Mutations in a minibinder against a DUF3939 domain-containing protein

The starting design was an 83-residue minibinder that lay against a DUF3939 domain-containing protein from Ammoniphilus through two helices and part of its sheet. All structures and effects on binding described here were predicted computationally, and none was measured.

Target sequence: MLKRFKRWLAPSSKQAEIEQPHQKWPLKEISIEEVKGAVARFAKEKADGIYLSVLIKENLALDYDLLAPYLKAIPKDPYYMSRETYEIFDEATTPHMIDQIQKAVDRYIDIEEKFPIEEGNANLKICYYKLRPYLKESPSFDTYLTTEENLITRKRPRQI

Starting design: MAVTREEYERVRFRLEEEESDDPLFVKIRITLFDRDGGIRASQSVQVPRSASPEKRREQIREAIDFMLGRPSSAERRAFRRVQ

Computed backbone of the complex, before any changes:
């Protein structure tokens, strides 16, 4: 039933073949929340041995050959995912910087056997001075260490 | 059929291509060896058939990190983020 319905609804491609024969999915404005939902569904449905990072291209852009079936579209504007924290952005600069910070944090913890946080800071704020041996770029935003797999976040801890 | 012997962060490993049930992917068996040449672990990873050589190497390295239980394994973090 669903297969037959999909085949009937698959564009006959006659309109696409006349103008743009290679495009299977329509270009649409897609919200970041819709993209997050598609990624979550992909992560839930993927077969064993398929890692979520398959969705992330070398430039951090999402791979719409894999995601478009979940969106039933291709976004007009590209979305990006940080390789180390799996967060979704509408531009590549922030996720790149997040990846550099996370890698530096991980290496610091592995080598120094300490957390690279500011002393006396209840929010577990990352101390970029401690990260200097491992981090080449100067971050333009604050990050905080979470208790979940040592992931960093830009979200300040919430007030009690 | 392409059997290669490589080293990643001093861990020796072997790669073997296998057929995937999903035509969009290729299955790669990764076998890790200990210092004595014995088999330490063996698992399959699935990599997009369209992946660049660099993307393929990235996926293999991530799989090795996961197999070794390394704290920075991105796949463990993915589970935490997209639950």
């Amino acid at each position: 039933m669903l297969k037959r319905f999909k085949r009937w609804l698959a564009p006959s491609s006659k309109q696409a073949e006349i103008e743009q024969p290679h495009q299977k999915w329509p270009l649409k404005e897609i919200s970041i929340e819709e993209v997050k939902g598609a990624v979550a569904r992909f992560a839930k449905e993927k077969a064993d041995g398929i890692y979520l990072s398959v969705l992330i291209k070398e430039n951090l852009a999402l791979d719409y050959d894999l995601l478009a079936p979940y969106l039933k579209a291709i976004p007009k504007d590209p979305y990006y995912m940080s390789r180390e924290t799996y967060e979704i952005f509408d531009e590549a600069t922030t996720p790149h910087m997040i990846d550099q910070i996370q890698k530096a944090v991980d290496r610091y913890i592995d080598i120094e056997e300490k957390f690279p946080i500011e002393e006396g800071n209840a929010n577990l704020k990352i101390c970029y001075y401690k990260l200097r041996p491992y981090l080449k770029e100067s971050p333009s935003f604050d990050t905080y260490l979470t208790t979940e797999e040592n992931l960093i976040t830009r979200k300040r801890p919430r007030q009690i | 059929m392409a059997v290669t012997r490589e080293e990643y962060e001093r861990v020796r490993f072997r790669l073997e291509e296998e057929e995937s049930d999903d035509p969009l992917f290729v299955k790669i068996r990764i076998t890790l060896f200990d210092r004595d040449g014995g088999i330490r672990a063996s698992q399959s990873v699935q990599v997009p058939r369209s992946a660049s050589p660099e993307k393929r190497r990235e996926q293999i390295r991530e799989a090795i990190d996961f197999m070794l239980g390394r704290p920075s394994s991105a796949e463990r973090r993915a589970f935490r983020r997209v639950q």

The binder's third strand ran along the target loop from Asp48 to Ile50, and its first helix covered target Tyr51, Ser53 and Val54. The second helix lay across target Leu52 and Tyr86 and reached toward Asp106 and Glu149. Each mutant was compared with the parent sequence, meaning the best design up to that point.

E54D was predicted to be harmless. Neither glutamate nor the shorter aspartate made steady contact with the target from this site in the first helix, and the parent sequence was retained.

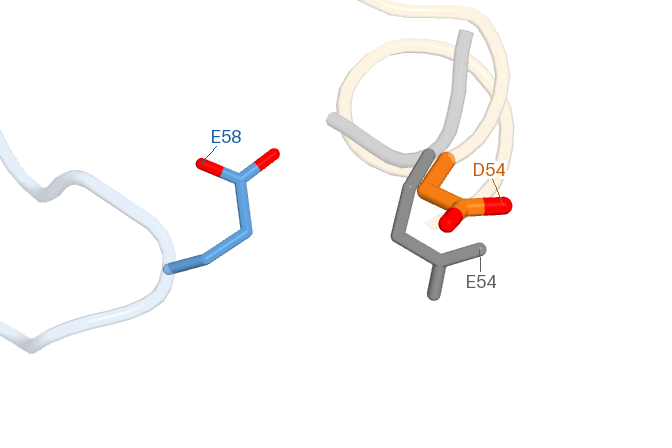
E54D beside target Glu58, with the old side chain in gray, the new one in orange and the target in blue. Dashes in these pictures mark polar contacts in a single prediction; the text goes by what most predictions agree on, which may be fewer bonds.

R80A+V82Y ranked better and became the parent sequence. Both mutations lay in the second helix, where Arg80 had only grazed the target, as did the alanine. Val82 had rested on target Ala43 and Leu52. Tyrosine kept these contacts, extended to Val39, Ala40 and Tyr86, and hydrogen-bonded to the Tyr86 backbone. A large ring with a polar tip plausibly suited this mostly nonpolar patch, although neither mutation was tested alone.

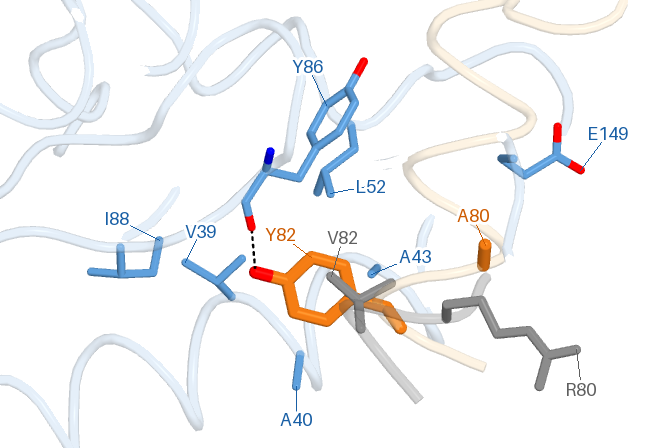
R80A+V82Y with target Val39, Ala40, Ala43, Leu52, Tyr86 and Glu149.

R77A was computed to be unfavorable and was discarded. From the second helix, Arg77 had formed salt bridges with target Glu84 and Asp106, hydrogen-bonded to the Glu149 backbone and lain against Tyr86, Gln102 and Leu151. Alanine touched Thr85, Tyr86 and Leu151 but made none of the polar contacts, and the binder shifted. This acidic region appeared to favor a long, positively charged side chain.

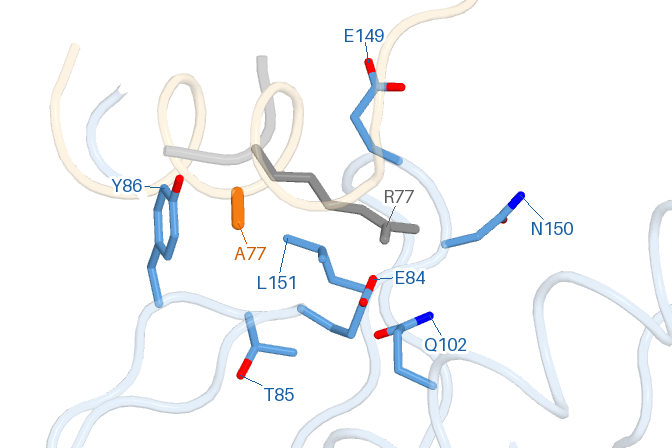
R77A with target Glu84, Tyr86, Gln102, Glu149 and Leu151.

E7A+R57K left the ranking about the same and was not kept. Neither loop position 7 nor position 57 in the first helix engaged the target steadily, before or after. The binder moved, and the hydrogen bond from its Glu62 to target Ser53 was among the contacts lost without evident cost.

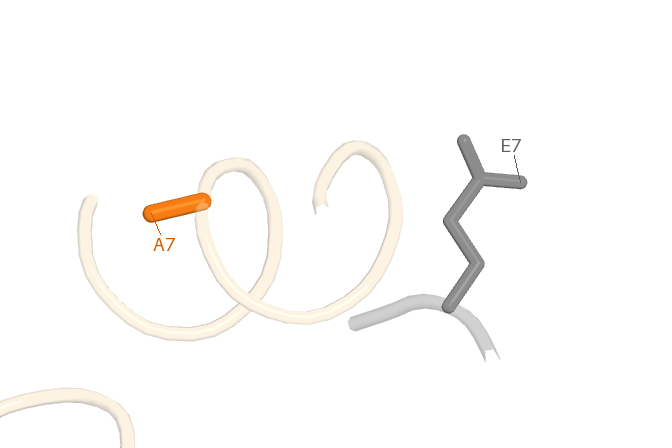
E7A, with the old binder laid onto the new pose and no target residue close enough to draw.

P23V was expected neither to help nor to hurt. Valine gave this previously unengaged loop position a contact with target His22, while binder Gln46 lost some of its hold on the Asp48 loop and binder Glu62 again lost its bond to Ser53. The proline was retained.

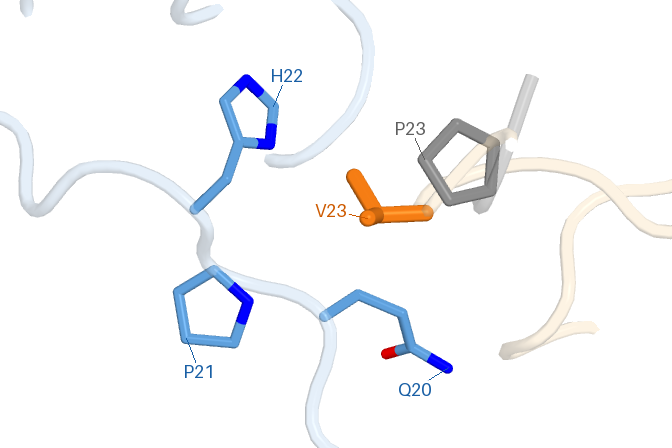
P23V near target Gln20, Pro21 and His22.

V26I ranked level with the parent sequence and was set aside. The pose shifted, but neither branched side chain made steady contact with the target from the second strand.

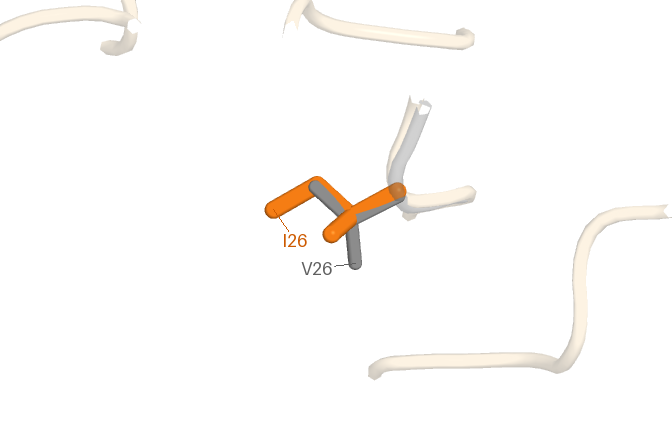
V26I, with the old binder laid onto the new pose and no target residue in range.

A63T was predicted to be harmful and was dropped. Ala63, in the first helix, sat against target Tyr51. Threonine did so too, but binder Val45 lost its contact with the same ring. A branched, more polar residue may have fitted this spot less well, and threonine also favors helices less than alanine does.

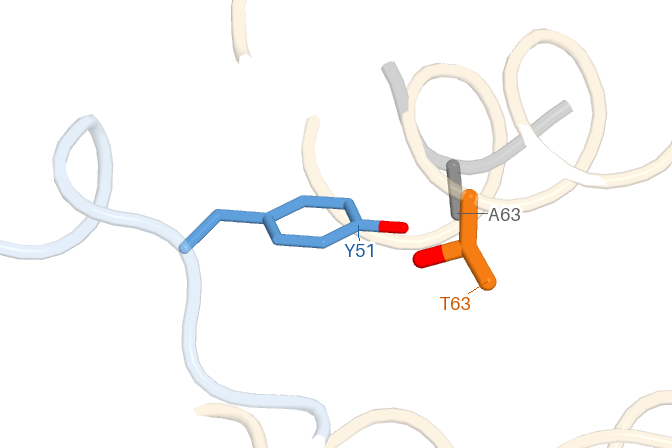
A63T against target Tyr51.

E7M had no appreciable computed effect and was not adopted. Like glutamate and alanine before it, methionine found no steady partner on the target from this loop.

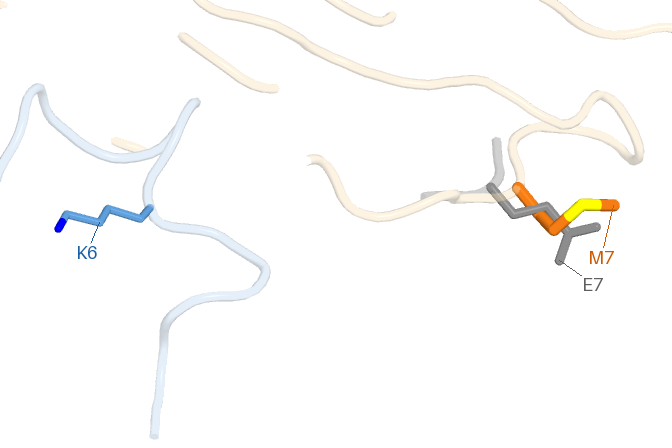
E7M near target Lys6.

A78Y was computed to be neutral, so the alanine stayed. Ala78, in the second helix, touched target Leu52 and Tyr86, and tyrosine added Ala43. The binder shifted, bringing its Leu24, Phe66 and Ala74 against target Leu66, Tyr51 and Glu84, respectively, but losing other contacts with Tyr86 and the salt bridge to Lys46. Gains and losses may have cancelled.

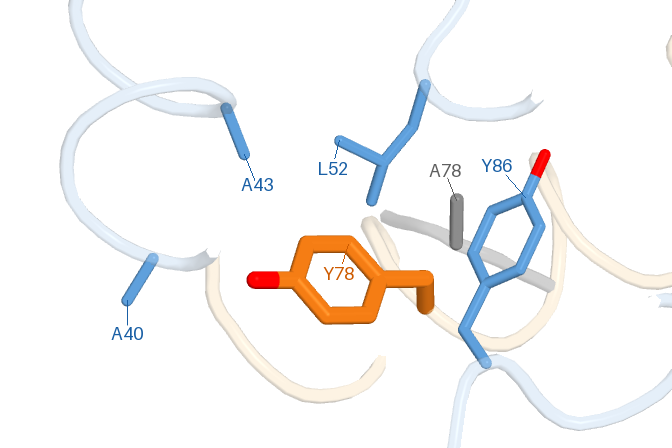
A78Y with target Ala40, Ala43, Leu52 and Tyr86.

R56Y+A74W ranked about the same as the parent sequence, which was retained. Tyr56 reached from the first helix to target Ala10 and Pro11, where arginine had made no steady contact. In the second helix, Trp74 preserved the alanine's contacts with target Tyr86, spread onto Arg83 and Glu84, and hydrogen-bonded to Glu84. The added aromatic surface brought no predicted benefit.

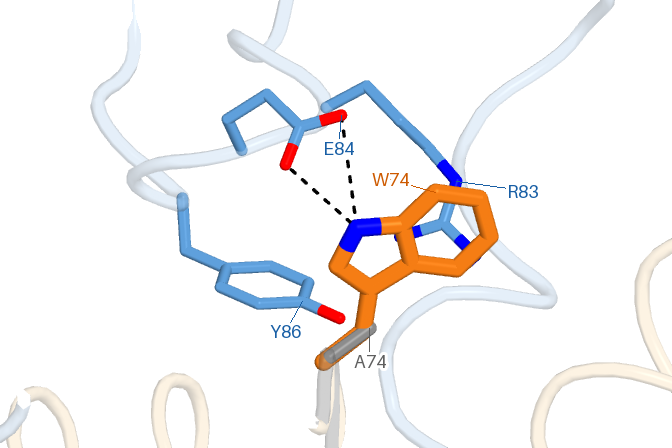
A74W with target Arg83, Glu84 and Tyr86.

R57F+Q59M ranked far worse and was discarded. In the first helix, Gln59 had hydrogen-bonded to target Ser53 and lain against Val54, and methionine kept only the Val54 contact. Phe57 met target Phe5 and Leu9, whereas arginine had been free of the target. The salt bridge from binder Glu58 to target Arg83 and the contact of binder Val45 with Tyr51 also disappeared. Losing a polar partner for Ser53 was a plausible cause, but the two mutations were not separated.

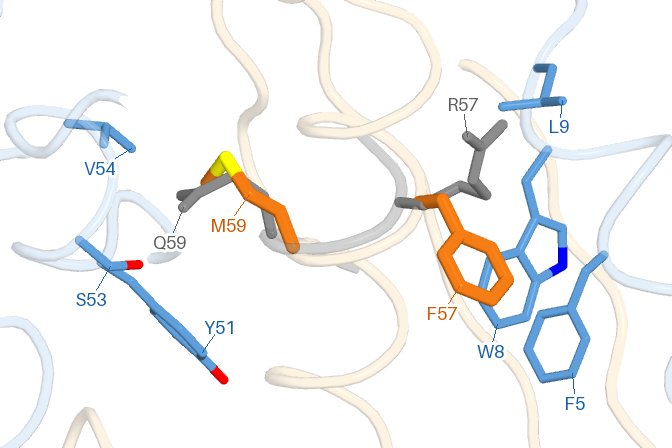
R57F+Q59M with target Phe5, Leu9, Ser53 and Val54.

E75Q was computed to be favorable and became the new parent sequence. Glu75, in the second helix, had formed a salt bridge with target Lys46 and rested on Tyr51, while the uncharged glutamine only brushed Tyr51. The binder shifted, setting its Leu24 on target Leu66, Phe66 on Tyr51 and Ala74 on Glu84, and giving up some contacts with Leu52 and Tyr86. The salt bridge was evidently dispensable. However, A78Y had produced the same new contacts without ranking better, so they did not fully explain the gain.

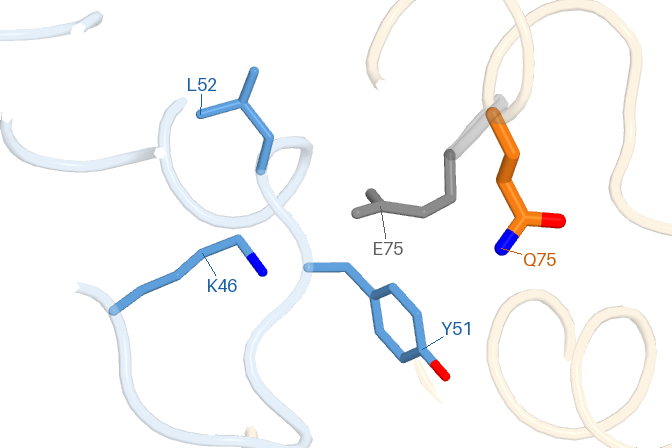
E75Q with target Lys46, Tyr51 and Leu52.

K55Q was predicted to be harmless but offered no advantage and was not kept. From the first helix, Lys55 had hydrogen-bonded to the backbone of target Ser53 and Ile56 and touched Val54. Glutamine made only glancing contacts, suggesting that the lysine's bonds contributed little.

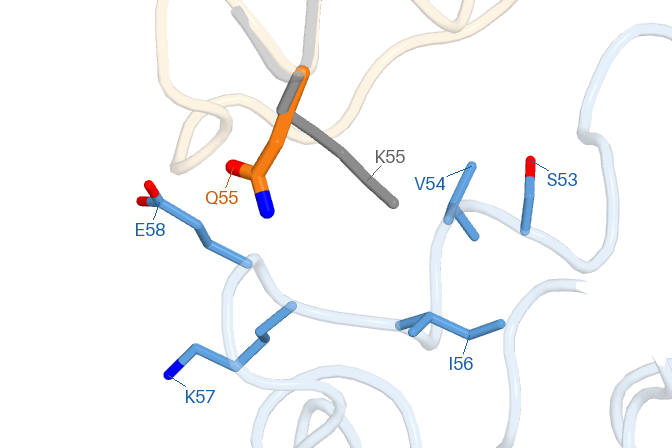
K55Q with target Ser53, Val54, Ile56, Lys57 and Glu58.

E62K was expected to hurt binding, and the glutamate was retained. Lysine still lay against target Tyr51 from the first helix but made no hydrogen bond to Ser53, and binder Phe66 came away from Tyr51. Because earlier mutants had lost the Ser53 bond without penalty, the reversed charge or the disturbed packing around Tyr51 seemed the likelier cause.

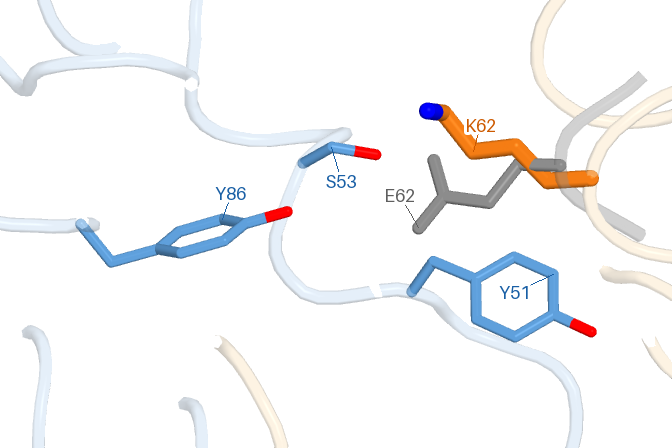
E62K with target Tyr51, Ser53 and Tyr86.

K55F+R77E ranked worse and was rejected. Phe55 kept the contact with target Val54 but lost the lysine's backbone hydrogen bonds. Glu77 abandoned target Asp106 and Glu149, instead forming a salt bridge with Lys46 and contacting Leu52 and Tyr86 in a shifted pose. Repulsion from the acidic region would agree with the result for R77A, although a contribution from Phe55 could not be excluded.

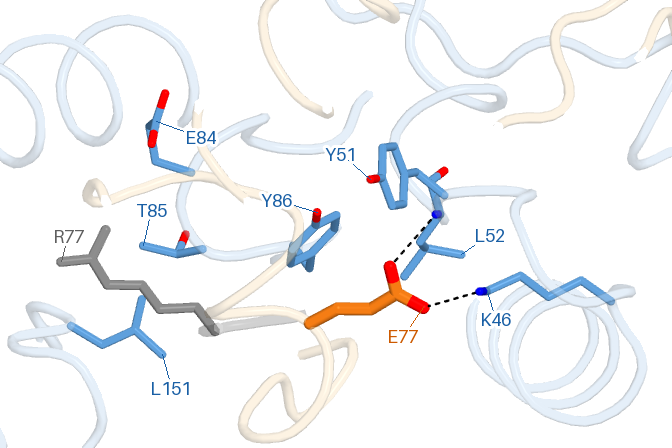
R77E with target Lys46, Tyr51, Leu52, Glu84 and Tyr86.

The best design overall carried E75Q+R80A+V82Y. It ranked far better than the starting design, and its interface was predicted with confidence.

Final design: MAVTREEYERVRFRLEEEESDDPLFVKIRITLFDRDGGIRASQSVQVPRSASPEKRREQIREAIDFMLGRPSSAQRRAFARYQ

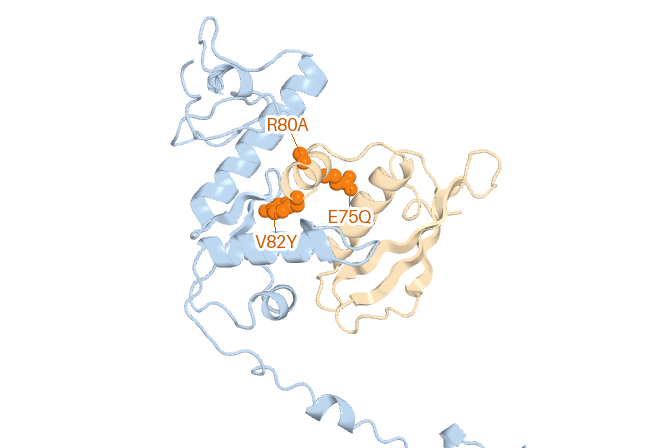
The final complex, with the target in pale blue, the binder in pale orange and the side chains that differ from the start as orange spheres.

Taken together, the predictions favored a long, basic side chain at binder position 77, facing target Asp106 and Glu149, and neutral glutamine over glutamate at 75. They favored tyrosine at 82, on the nonpolar patch of target Val39, Ala40, Ala43 and Leu52, although it was tested only alongside Ala80. Around target Tyr51 and Ser53, the preferred binder residues were a small alanine at 63, glutamate rather than lysine at 62 and, less certainly, a hydrogen-bonding glutamine at 59. Binder Phe25 and Gln46 held the target's Asp48 to Ile50 loop in the final model but were never varied. The changes to avoid were removing the charge at 77, reversing it at 62, placing threonine at 63 and making 57 and 59 hydrophobic together. Extra aromatic bulk at 56, 74 or 78 and the substitutions at 7, 23, 26 and 54 were not predicted to help.